Mutations in a nanobody designed against a YfcL family protein

The target is a YfcL family protein from Colwelliaceae: MLTLMQNIENLEQLFSYFDGLIELDCDDQLFASSYLRGFLEVAAVEFGTLQQPLSVALYNKVDGQLTASQAELSEQDKIFVSNFWQALKPYFYSYEQ

The starting nanobody, numbered sequentially along its chain: QVQLQESGGGLVQAGGSLRLSCAASGQTYITQGMGWFRQAPGKEREFVALILWVGGGTYYADSVQGRFTISRDNAETTVYLQMNSLKPEDTAVYYCAALSNWGDDGSEEYDYWGQGTQVTVSS

Co-folded model of the target and the binder:
């Protein structure tokens, strides 16, 4: 039985993590998180406030919208966004729900 | 391509501690995290621990929870496994592995593996 140990359980905490990336001075993660934040903000409206728990439903909605929109990005930016978004997946997939 | 090299294995008495290291090189940016697996003689390889690059989340097998701690070097892709309160049943070859993908069914995919390092815990 695997239990994820982390401080990112709701949307507000996820955005706080994104805000912390500014201090790391990593342009690729800053770009990817800023891009994804827009999609998360739009998609999250139907699920609740910033204090909503991260959910598979939210992940899937953002994933679908992101897939439909990726044609606007360069190949390199698609890779950065895709890698970062895929890396966030475990936080939306709570195995204890 | 990613190359992984384990170190830090050895012989230790029960109740003792060891720290394993896994150094990654190559295209490490294509990975999403790094984990440890182990294989004891006559048994299937089993998951031990995983750390995610993004967010820093960690996972542990129930059998090591509270005794083992996975961590990483913030500036590099070196990952450590601190093993405390070791038991004879922890005896195994320990492999580090790089997480390549998290599947839609929640499964983990590990495409890159080290050669393994032996840990032997004596009574």

All structures and binding outcomes here are computational predictions, and none has been measured.

The first trial makes V54F in CDR2, where Val54 rests against target Tyr17, Phe84, Ala87 and Leu88 and its backbone hydrogen-bonds to Tyr91. Predicted affinity decreases sharply, so the starting design remains the parent, the best so far. No reliable binding mode is found, which suggests that this hydrophobic patch has room for valine but not for a phenyl ring.

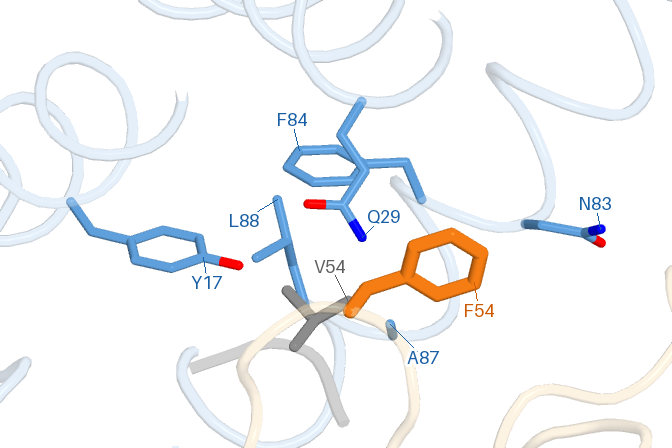
V54F, with the old side chain gray, the new one orange, and target residues including Tyr17, Phe84, Ala87 and Leu88 blue. Dashes in these pictures mark polar contacts in a single prediction; some don't hold up in repeat predictions, and the text doesn't count them.

Trial 2 pairs Y29R in CDR1 with E108V in CDR3. Tyr29 only grazes target Asn83, and Glu108 target Leu2. The modelled interface improves, and both mutations are kept. Arg29 just reaches target Asp28, while Val108 lies against target Tyr95. The target's C-terminal tail also gains partners: its Glu96 pairs backbone to backbone with binder Gly106, and its Gln97 meets binder Phe47 and hydrogen-bonds to Tyr110. A nonpolar valine plausibly suits the tyrosine ring better than glutamate does, though neither mutation is tested alone.

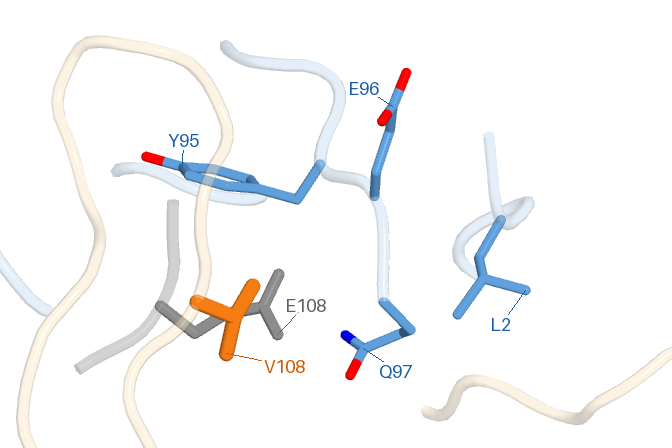
E108V beside target Leu2, Tyr95, Glu96 and Gln97.

Trial 3 combines Q32M and G57W. Gln32 in CDR1 touches target Ala87, and the backbone of Gly57 in CDR2 hydrogen-bonds to target Tyr91. The variant ranks far lower than the parent and cannot be placed reliably. Methionine may fit poorly against the target helix, or the rigid indole may crowd the surface around CDR2.

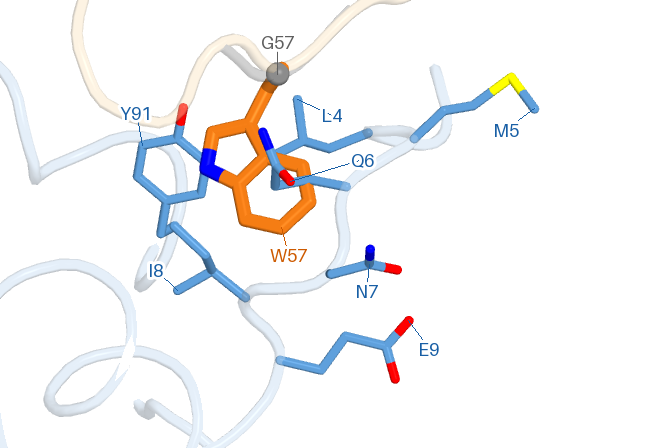
G57W laid onto the parent's pose, near target Met5, Ile8 and Tyr91.

Trial 4 replaces two glycines, through G56A in CDR2 and G106S in CDR3. Their backbones hydrogen-bond to target Tyr91 and Glu96, respectively. Predicted binding is greatly reduced, and no dependable complex emerges. Glycine permits close approaches and unusual backbone angles, so even a small side chain could disturb either bond.

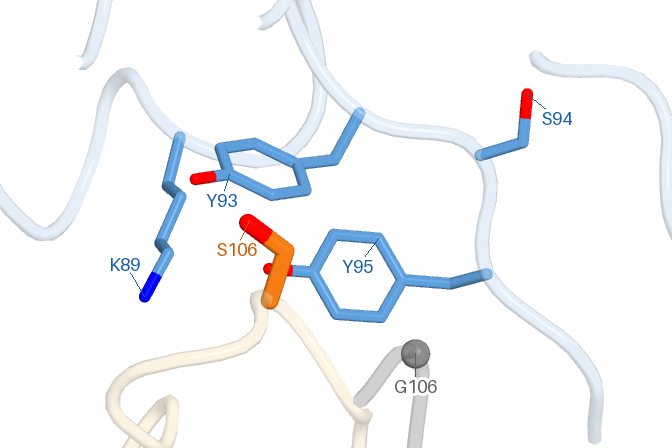
G106S laid onto the parent's pose, near target Tyr93, Ser94 and Tyr95.

Trial 5 makes L50I and L52V in CDR2. Leu50 brushes target Gln97, and Leu52 sits against target Pro90 and Tyr91. The modelled interface deteriorates badly, leaving the binder's position uncertain. Both replacements branch closer to the backbone and valine has less reach, so shape probably matters here as well as hydrophobicity.

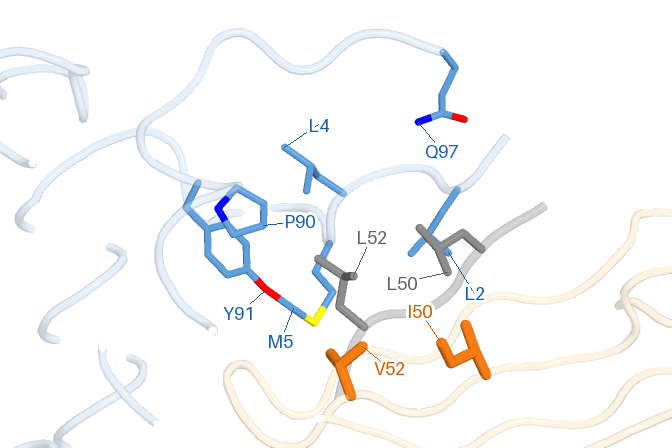
L50I and L52V with target Pro90, Tyr91 and Gln97.

Trial 6 changes the same Leu52 with L52Y and adds S107A in CDR3, where serine lightly touches target Tyr95. The pair is predicted to diminish binding severely, and no clear binding mode remains. Tyrosine may be too large for the space beside target Pro90 and Tyr91, although losing the serine hydroxyl could also contribute.

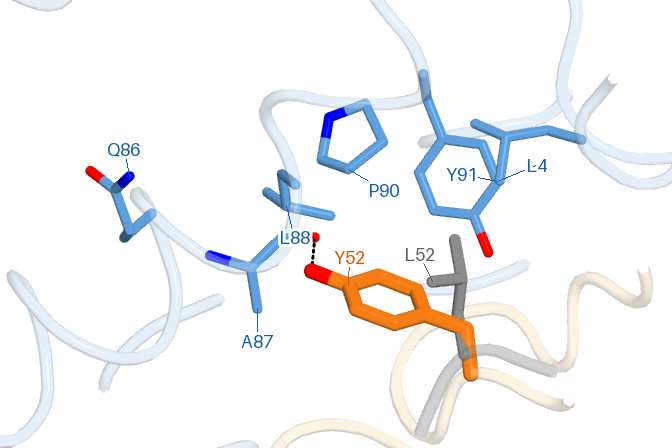
L52Y facing target Ala87, Pro90 and Tyr91.

Trial 7 combines Q32I and G57R, replacing the glutamine that touches target Ala87 and the glycine whose backbone bonds to target Tyr91. Predicted affinity increases, and this variant becomes the parent. The binder shifts, and Ile32 now covers target Gln86, Ala87 and Pro90. Arg57 keeps the bond to target Tyr91, packs against that residue and hydrogen-bonds to the backbone of target Ile8. Binder Leu50 and Tyr59 gain contact with target Tyr95, and Trp102 with target Tyr93. In exchange, binder Phe47 loses target Leu2, Val54 loses target Leu88, and Gly56 loses its hydrogen bond. Isoleucine's compact nonpolar surface and arginine's flexible, polar reach may both help, but their effects are not separated.

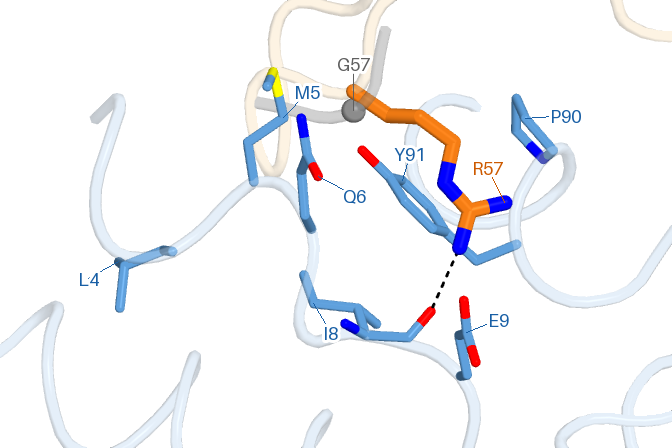
G57R among target Met5, Ile8, Glu9 and Tyr91.

Trial 8 makes I32M, at the residue now lying on target Gln86, Ala87 and Pro90. It ranks much lower, so isoleucine stays. Met32 keeps the first two contacts but misses Pro90. Binder Gly56 regains its bond to target Tyr91, while Leu50 leaves target Tyr95 and Trp102 loses both target Tyr93 and a hydrogen bond to the Ser94 backbone. The stiffer, branched isoleucine seems to fit better against the proline, which may also steady CDR3.

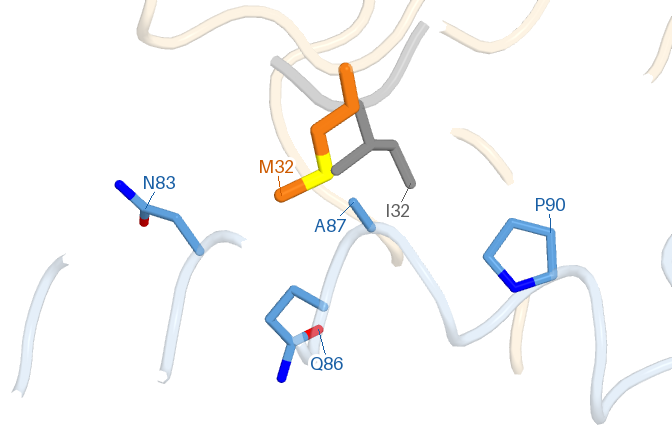
I32M against target Gln86, Ala87 and Pro90.

In trial 9, Y59G removes the CDR2 ring that leans on target Tyr95. Predicted affinity decreases steeply, with no trustworthy placement of the binder. Lost aromatic packing and a looser backbone are both likely causes.

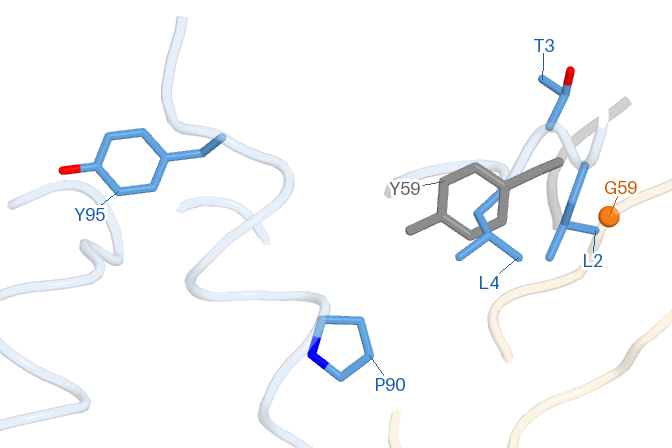
Y59G near target Leu4, Pro90 and Tyr95.

Trial 10 makes D105L in CDR3, where Asp105 only skims target Ser94 and Glu96. Predicted binding is strongly reduced, and the complex is no longer well defined. Such faint contacts do not explain the result; the aspartate may help shape the loop.

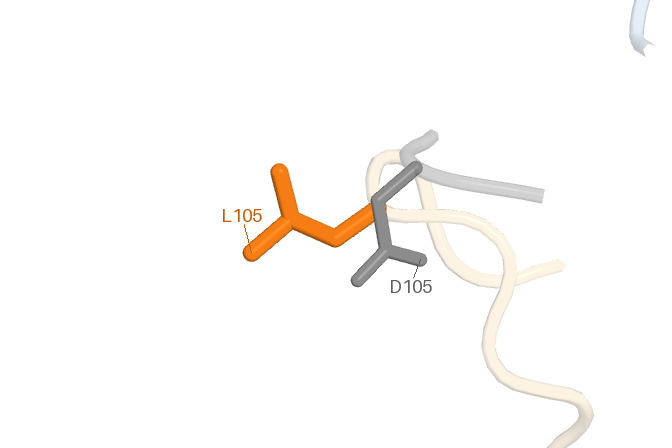
D105L, with no target residue close enough to draw.

Trial 11 is G55L, at a CDR2 glycine whose backbone hydrogen-bonds to target Tyr17. The modelled interface deteriorates severely, and no convincing pose is found. A leucine side chain probably crowds the target or strains the turn that presents this backbone.

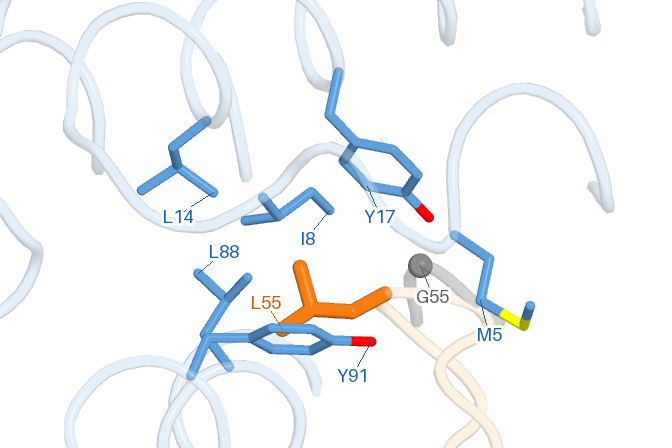
G55L laid onto the parent's pose, near target Leu14, Tyr17 and Tyr91.

Trial 12 removes a hydroxyl from CDR3 with Y110F. In the current parent, Tyr110 makes only glancing contact with target Tyr95. The variant ranks far lower and lacks a reliable binding mode. That contact offers little explanation, though the hydrogen bond to target Gln97 seen in trial 2 hints at a possible polar role.

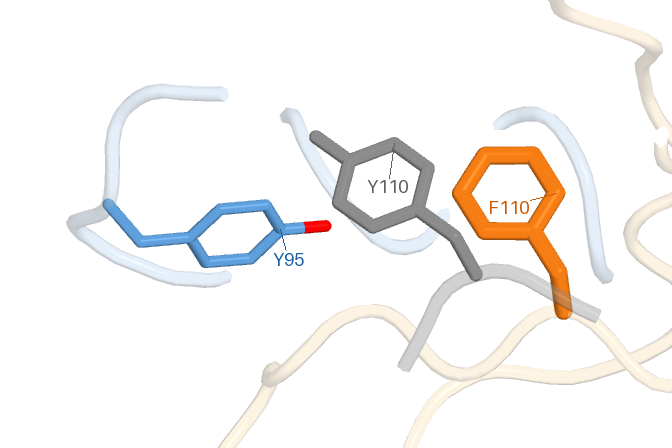
Y110F beside target Tyr95.

Trial 13 joins V54W and G56M in CDR2. Val54 contacts target Tyr17, Phe84 and Ala87 and bonds through its backbone to Tyr91, while Gly56 just reaches target Met5 and Tyr91. Together they are predicted to diminish binding greatly, and the binder finds no settled position. As with V54F, extra bulk at this loop tip is the likely problem, though either mutation could be responsible.

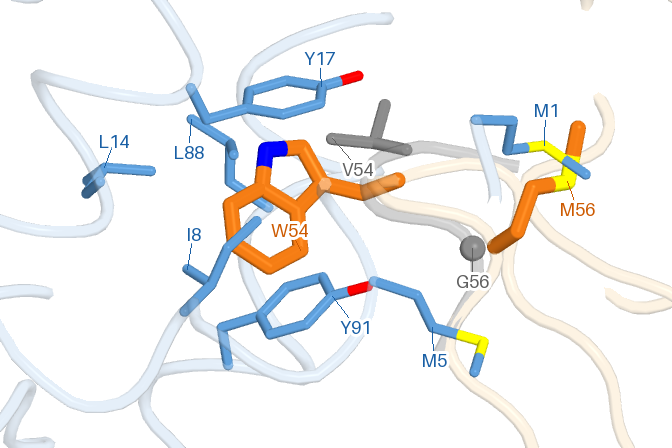
V54W and G56M laid onto the parent's pose, near target Met5, Tyr17 and Tyr91.

Trial 14 restores the original CDR1 tyrosine with R29Y and adds G55Y. Arg29 now grazes target Asn83, and Gly55 holds the backbone bond to target Tyr17. Predicted affinity decreases by a wide margin, without a credible complex. Given G55L, losing the glycine may be enough, so little can be concluded about position 29.

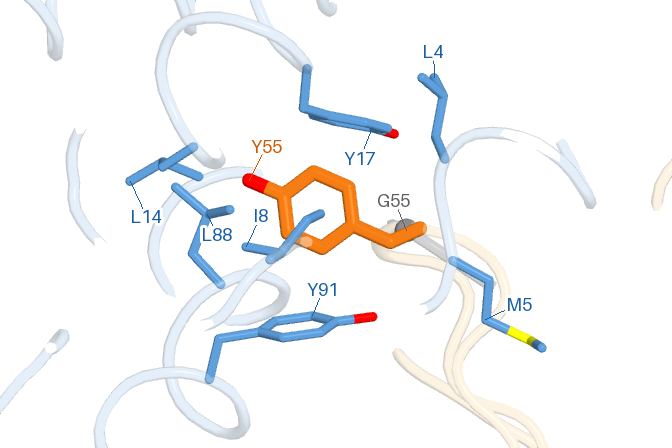
G55Y laid onto the parent's pose, near target Ile8, Tyr17 and Tyr91.

Trial 15 makes W102Y in CDR3. Trp102 lies against target Lys89, Pro90, Tyr93 and Tyr95, bonds through its own backbone to Lys89, and hydrogen-bonds to the backbone of target Ser94. Predicted binding is much reduced, and the pose becomes uncertain. Tyrosine's smaller ring probably cannot span that surface while also placing a hydrogen-bond donor where the indole does.

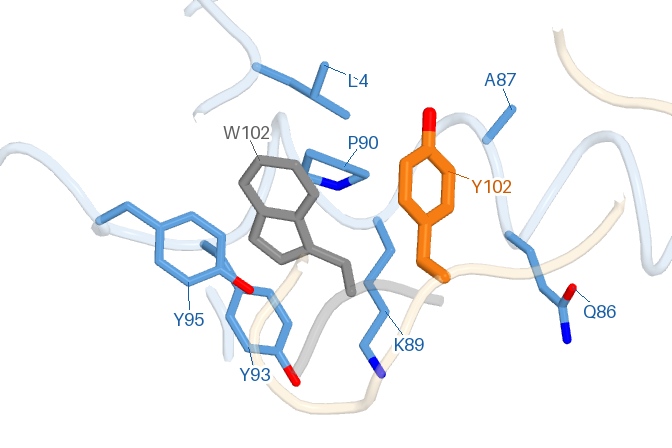
W102Y among target Lys89, Pro90, Tyr93 and Tyr95.

Trial 16 makes M34I in CDR1, where Met34 has no consistent contact with the target. The mutation is predicted to boost binding and is kept. Ile34 also lacks a steady target contact, but binder Arg29 now rests on target Gln29, while Trp102 loses target Tyr93. The contacts do not clearly explain the gain. This position usually faces the nanobody core, so isoleucine may act by adjusting how CDR1 sits.

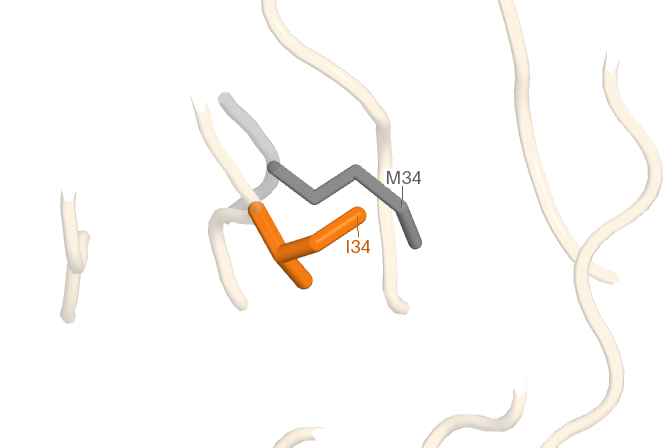
M34I, with no target residue near enough to show.

The best design overall carries Y29R, Q32I, M34I, G57R and E108V, ranks far higher than the start and has a confidently predicted interface: QVQLQESGGGLVQAGGSLRLSCAASGQTRITIGIGWFRQAPGKEREFVALILWVGGRTYYADSVQGRFTISRDNAETTVYLQMNSLKPEDTAVYYCAALSNWGDDGSVEYDYWGQGTQVTVSS

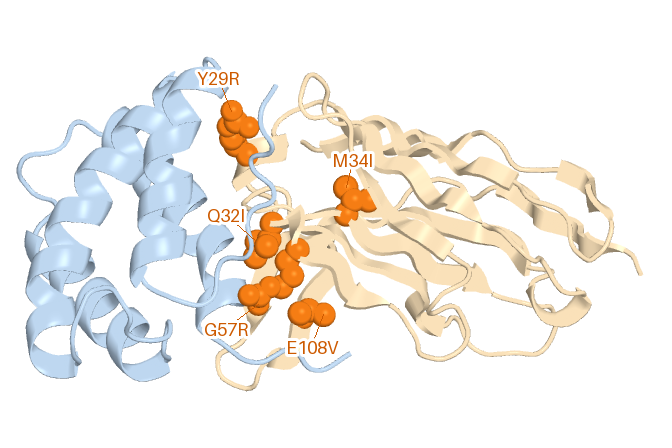
The final complex, with the target pale blue, the binder pale orange and the side chains that differ from the start as orange spheres.

For this target, the predictions favor a compact CDR2 tip, with Val54 on target Tyr17, Phe84 and Ala87, and Gly55 and Gly56 offering backbone hydrogen bonds to target Tyr17 and Tyr91. Around target Pro90 they favor branched aliphatic side chains, binder Ile32 and Leu52, together with the broad indole of Trp102. Target Tyr95 takes aromatic and nonpolar partners in binder Tyr59, Trp102 and Val108. Polar contacts complete the modelled site: binder Arg57 and Gly106 bond to the backbones of target Ile8 and Glu96, and binder Arg29 and Asp104 form salt bridges with target Asp28 and Lys89.

The predictions disfavor larger side chains at binder positions 54 and 55, methionine at 32, glycine at 59 and tyrosine at 102. They also favor keeping binder Ile34, Asp105 and Tyr110, even though these make little or no direct contact with the target.